# Changing a minibinder against a Chloroflexota cupin

The target was a cupin type-2 domain-containing protein from Chloroflexota. Its site combined a largely hydrophobic stretch of beta strands with neighboring loops and several charged side chains.

Target sequence: MTTLTQLEWRTMADDHRYLIRDMALGDTTISETVLHPDQSTKGHAHPWPEVYLCNAGEGTLYLDHDGGHPLVAGARYVIPGGVHHRVSTVKGVTFTCVFEGPRR

Starting minibinder, 90 residues: GEEEEEEKEEKIEEEEKKAYTAEELEEKIETYKEYIEALEEMLRNPKNPSTLQSEEDYKEVIEIAIKILKRKLKRAEKVLEEKLEEEEEQ

Predicted complex (target, then binder):
Amino acid sequence: MTTLTQLEWRTMADDHRYLIRDMALGDTTISETVLHPDQSTKGHAHPWPEVYLCNAGEGTLYLDHDGGHPLVAGARYVIPGGVHHRVSTVKGVTFTCVFEGPRR
Amino acid sequence: GEEEEEEKEEKIEEEEKKAYTAEELEEKIETYKEYIEALEEMLRNPKNPSTLQSEEDYKEVIEIAIKILKRKLKRAEKVLEEKLEEEEEQ
């Protein structure tokens, strides 16, 4: 049976740290994050690669302790699977991720 | 480089061949096709647009997702074909 798929944004978090909205595409996920001023994401690693696109604002993307990479509007990064990653910001940053697995 | 990426892809293919039956792979293939179709329609007639992204960023993200799903679709199709050939040879 074939079912027409409806693609919708779902809010995953909305608190003092961030607003996160996901669109689940089976085993692939598009995720939008508004990281509020002076906040950091919790940091994690997963086995699938992830694409980061910065939409607005500015922050820093940290990978496996190798220092920071600027996350500014237009910046794009591909994070290999297994690499720990975390974002921090002073003034706030909005970024989109595409990862090749479900949210963990 | 390119050799390292091919080795990673081959490892994923071997894992999928062991992890999934032919029927499960057929379901994954159909699901990938459904999502790809829905995303292509979103590019033609935007529905449910992001409120957090510009229209240009949103379209770029959708195109990236389509590319990923198409790669996964091709891999699943390759693994299914190989799995069916191996079953026929036994």

Nothing here was measured experimentally; all structures and binding effects were computational predictions.

At the start, the binder's second helix lay against target L7, L25 and D27. The following loop reached target W9 and E32, and the third helix crossed target I30, L53 and V98, with salt bridges to R76 and E100. Every change below was made in the binder.

## Y35W

In this model, Y35W appeared to leave the binder far worse at binding the target. In the second helix, tyrosine had rested against target T5, L7, L25 and G26. Tryptophan kept only L25 and G26, suggesting that its larger ring fitted this surface poorly. The starting design remained the running best.

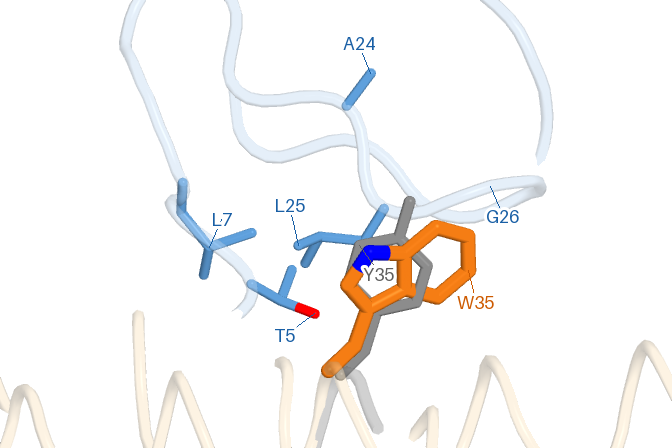
Y35W near target T5, L7, L25 and G26, with the old side chain gray, the new one orange and target residues blue. Dashes in these pictures mark polar contacts in a single prediction; some don't hold up in repeat predictions, and the text doesn't count them.

## V61T

The binder was altered by V61T, and its predicted grip tightened. On the third helix, valine had touched target I30, L53 and T96, whereas the similarly sized but more polar threonine kept only I30. Elsewhere, hydrogen bonds appeared from the binder's S50 backbone to target R21 and from binder Q53 to target N55, so the benefit may have been indirect. This design became the running best.

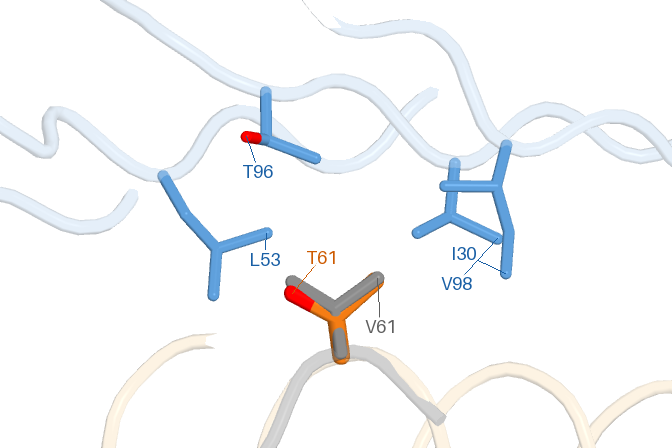
V61T beside target I30, L53, T96 and V98.

## E34V/Y35M/R71Y

Binding was computed for E34V/Y35M/R71Y, which hurt it greatly. Binder E34 had only grazed target T3, but Y35 had covered target L7, L25 and G26, and R71 had paired with target E100. The altered binder could not be placed reliably, leaving its contacts unknown and no single change to blame.

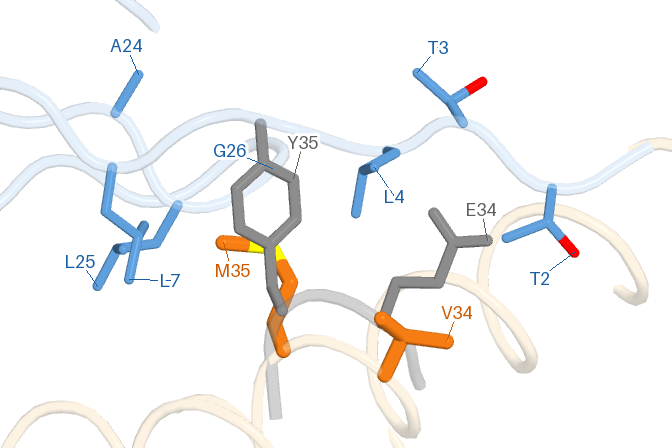
Y35M and E34V near target T3, L7, L25 and G26.

## K72N

K72N appeared to leave predicted binding no better or worse. This third-helix lysine had formed a salt bridge with target D27 and hydrogen bonds to T28 and the backbones of D27 and E100. The shorter, neutral asparagine bonded only to target E100. Perhaps the lysine's bonds barely repaid the cost of shedding water. The running best kept K72.

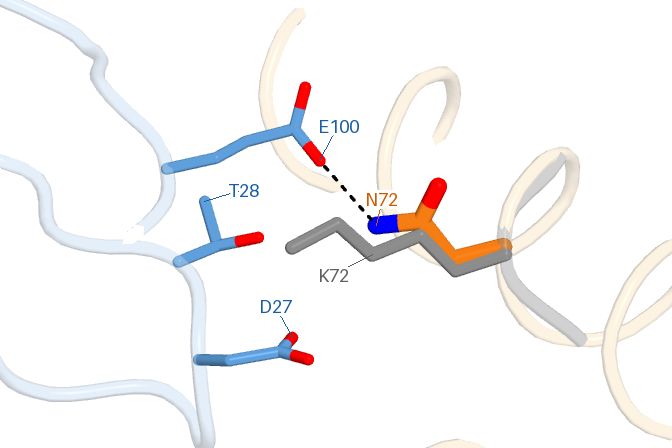
K72N beside target D27, T28 and E100.

## Y35F

With Y35F, the binder's modelled grip stayed about as it was. Phenylalanine preserved the packing against target L7, L25 and G26 and also reached T5, which gained a hydrogen bond from binder E34. The tyrosine hydroxyl therefore seemed dispensable, though the change was not carried forward.

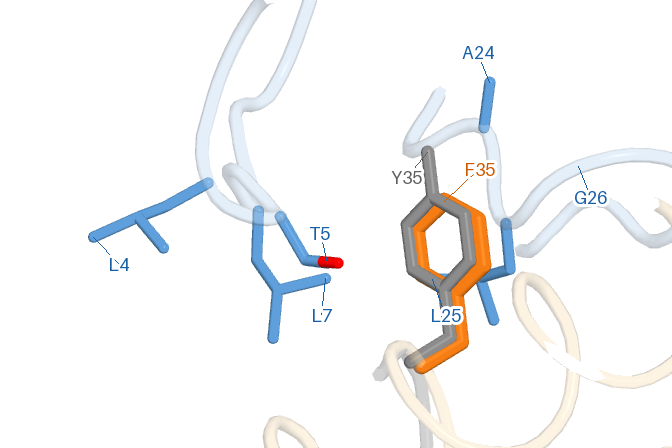
Y35F among target T5, L7, L25 and G26.

## E30G/Y35E/R71Y

E30G/Y35E/R71Y hurt predicted binding badly. Binder position 30 had no lasting target contact before or after, although glycine generally destabilizes helices. Binder E35 touched target L25 and bonded to the G26 backbone but left L7, while binder Y71 gave up the salt bridge to target E100. Binder A38 also lost target L7, and binder I68 lost E100. Any of the changes could have contributed.

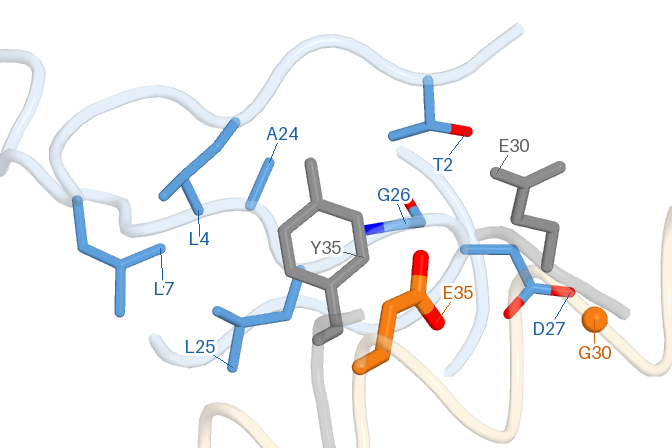
Y35E and E30G with target L7, L25, G26 and D27.

## D57E

In the model, D57E left the binder worse at binding. On the third helix, aspartate had hydrogen-bonded to target N55 and formed a salt bridge with R76. Glutamate held N55 but lost R76, and the binder loop's hydrogen bonds to target R21 and E32 were rearranged. Since the charge was unchanged, the extra length was the likely problem.

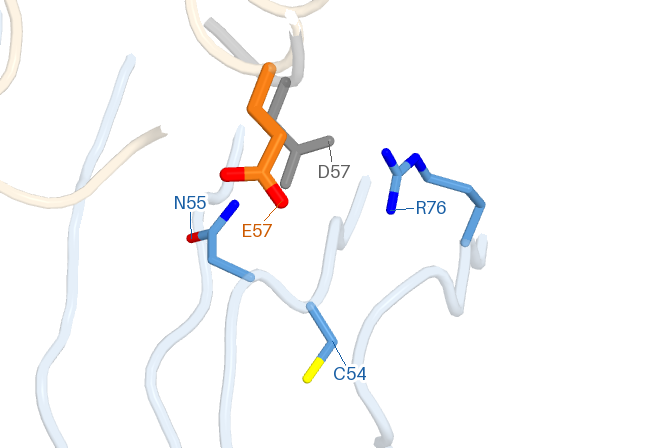
D57E beside target C54, N55 and R76.

## Y32R/E34N/S50D

Y32R/E34N/S50D tightened the binder's predicted grip. Binder R32 replaced tyrosine's hydrogen bond and packing at target D27 with a salt bridge, and binder N34 settled against target T5. In the loop, D50 kept the backbone hydrogen bond to target R21 and added a salt bridge to it, along with packing and a backbone hydrogen bond at target W9.

Better charge pairing plausibly helped, although no change was tested alone. All three joined V61T in the running best.

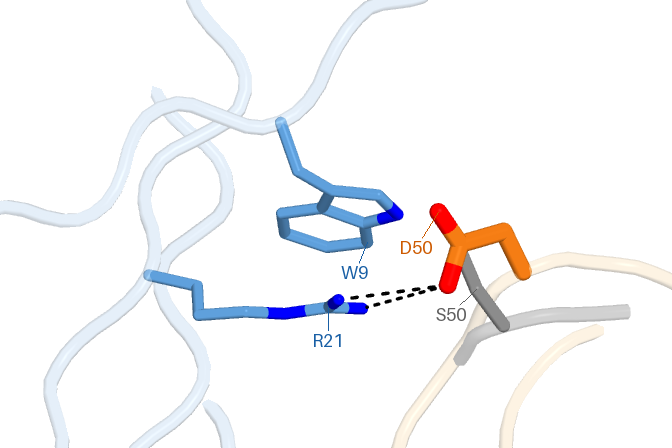
S50D beside target W9 and R21.

## Q53A

Binding was modelled for Q53A, which hurt it. The loop glutamine had both packed against and hydrogen-bonded to target E32, N55 and T96. Alanine, lacking the reach and the amide, merely touched N55. Binder T61 traded its contact with target I30 for a hydrogen bond to T96, but such adjustments apparently did not compensate.

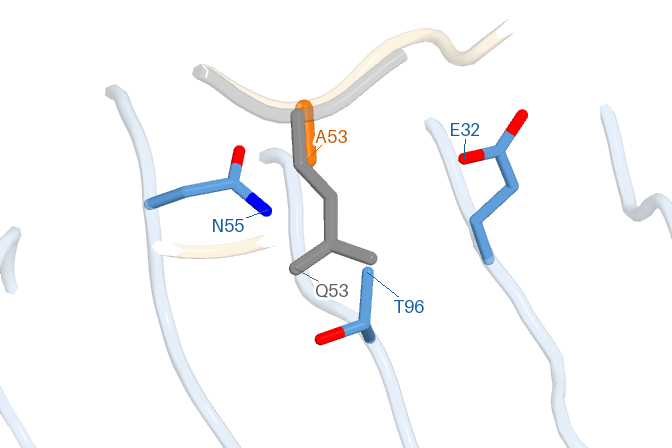
Q53A beside target E32, N55 and T96.

## Y58R/I64R/K72R

Y58R/I64R/K72R appeared to leave the modelled binder far worse at binding, and in a different pose. Binder I64 had sat on target V51, L53 and V98, whereas R64 lay at target L4. Binder R72 left target D27, T28 and E100, and binder R58 paired with E100 instead. Placing a charge on the hydrophobic patch may have driven the move, but that change was not isolated.

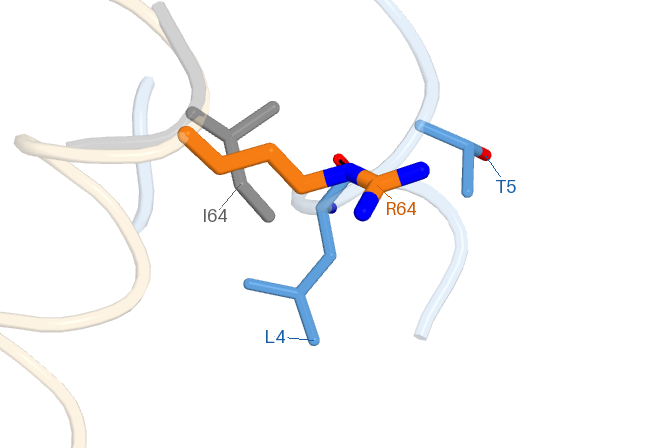
I64R near target L4 and T5, with the old binder overlaid on the new pose.

## L52M

The binder was altered by L52M, and its computed grip stayed much the same. Methionine preserved this loop position's packing against target R21 and E32 and its backbone hydrogen bond to E32. It also reached target L19, without evident benefit. The running best kept leucine.

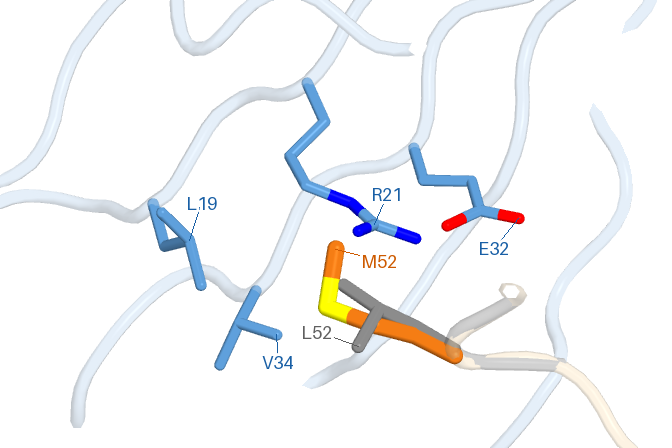
L52M among target L19, R21, E32 and V34.

## K28H/E60W/I68Y

K28H/E60W/I68Y hurt predicted binding. Binder H28 lost the salt bridge to target D27, and binder W60 lost the one to R76 while spreading onto target V51. Binder Y68 added packing against target T28 and F99. The broader aromatic contact seemingly failed to offset the lost charge pairs or the shifted packing along the third helix.

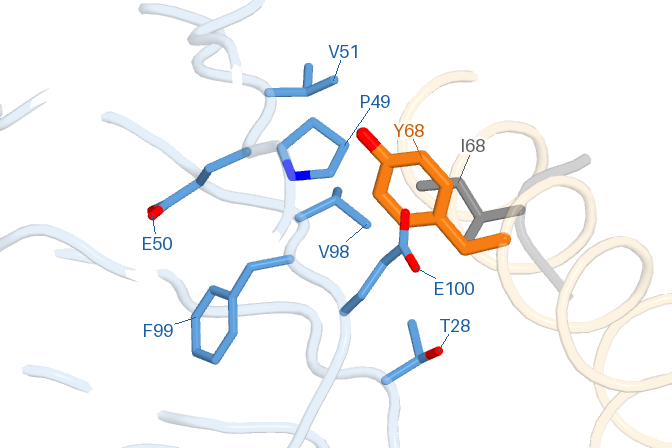
I68Y near target T28, V98, F99 and E100.

## Q53M

In this model, Q53M made for a worse binder. Methionine lay against target W9, E32 and T96 but made none of glutamine's hydrogen bonds to E32, N55 and T96. Together with the alanine result, this suggested that the position needed its polar amide and that similar bulk was not enough.

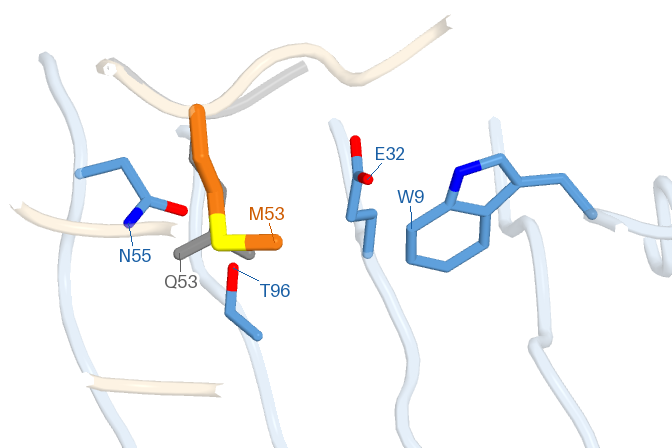
Q53M among target W9, E32, N55 and T96.

## A38L/T51N/E60Y

With A38L/T51N/E60Y, the predicted grip loosened sharply. Binder L38 gained contact with target L4, but N51 lost threonine's hydrogen bond to target E32, and Y60 touched target R76 without a salt bridge. The binder loop also lost backbone hydrogen bonds to target W9 and E32. These polar losses may have outweighed the extra packing.

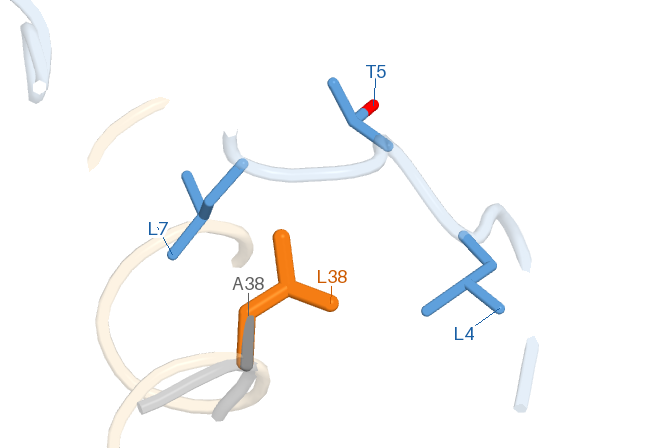
A38L beside target L4, T5 and L7.

## L52I/E60H/L69T

Binding was computed for L52I/E60H/L69T, which hurt it severely. Binder I52 stayed on target E32 but exchanged R21 for T94. Binder H60 made a hydrogen bond to target R76 in place of the salt bridge, and the shorter T69 no longer held target L25. Binder D50 also lost target W9 and its salt bridge to R21, so the damage could have had several sources.

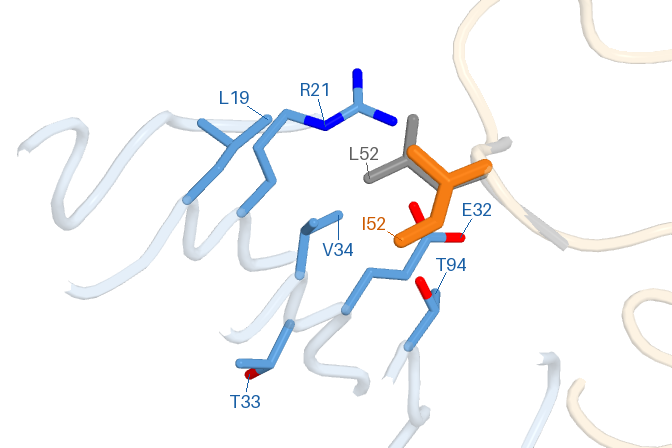
L52I near target R21, E32, V34 and T94.

## K28R

K28R appeared to make little difference to modelled binding. Arginine formed the same salt bridge from the second helix to target D27 as lysine had, suggesting that either positive side chain served. The running best was unchanged.

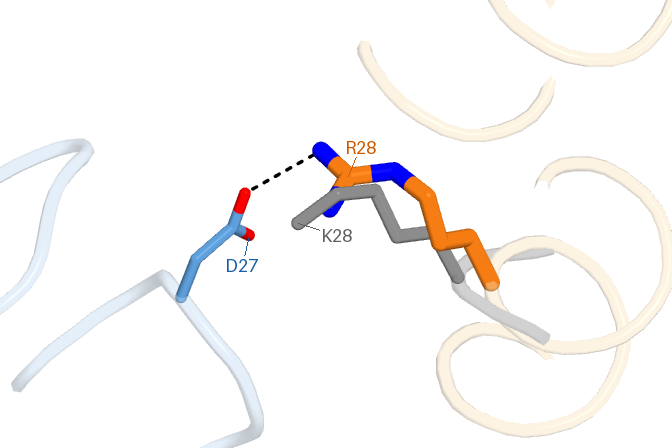
K28R beside target D27.

## L52A

L52A loosened the binder's predicted grip. Alanine retained the backbone hydrogen bond to target E32 but lost leucine's packing against R21 and E32, and binder Q53 stopped packing against E32 too. Given that methionine was tolerated, this position probably needed a sizeable nonpolar side chain. Leucine stayed.

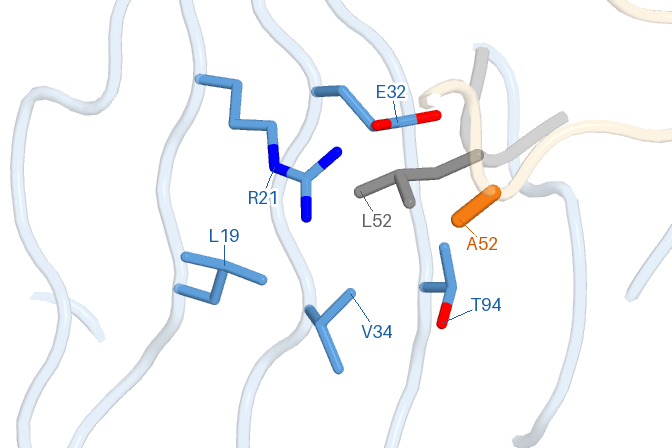
L52A near target L19, R21 and E32.

## The design with Y32R/E34N/S50D/V61T

The best design overall carried Y32R/E34N/S50D/V61T. It was predicted to bind better than the start, and its interface was modelled with confidence.

Final sequence: GEEEEEEKEEKIEEEEKKAYTAEELEEKIETRKNYIEALEEMLRNPKNPDTLQSEEDYKETIEIAIKILKRKLKRAEKVLEEKLEEEEEQ

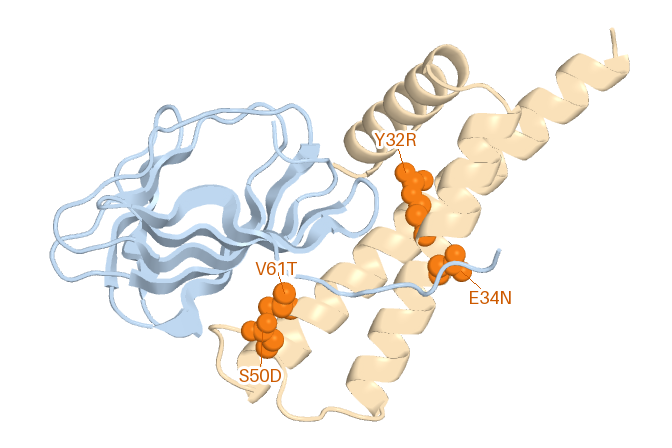
The whole final complex, with the target pale blue, the binder pale orange and the Y32R/E34N/S50D/V61T side chains as orange spheres.

## What this target wanted from a binder

On the binder's second helix, the predictions favored tyrosine or phenylalanine at 35, against target L7 and L25, and positive residues at 28 and 32 facing target D27. In the loop, they favored aspartate at 50 by target R21, leucine or methionine at 52, and glutamine at 53 bonding to target E32, N55 and T96. Support for binder R32, N34 and D50 applied only to the group.

On the third helix, they favored the short acid D57 near target N55 and R76, and threonine over valine at 61. The best design also retained E60 and R71 as charge partners and I64, I68 and L69 for nonpolar packing, though these were only varied in combinations. Position 72 tolerated asparagine.

The predictions argued against tryptophan at binder position 35, alanine at 52, alanine or methionine at 53, and glutamate at 57. More tentatively, they disfavored trading salt bridges for aromatic bulk or placing a charge against target V51, L53 and V98.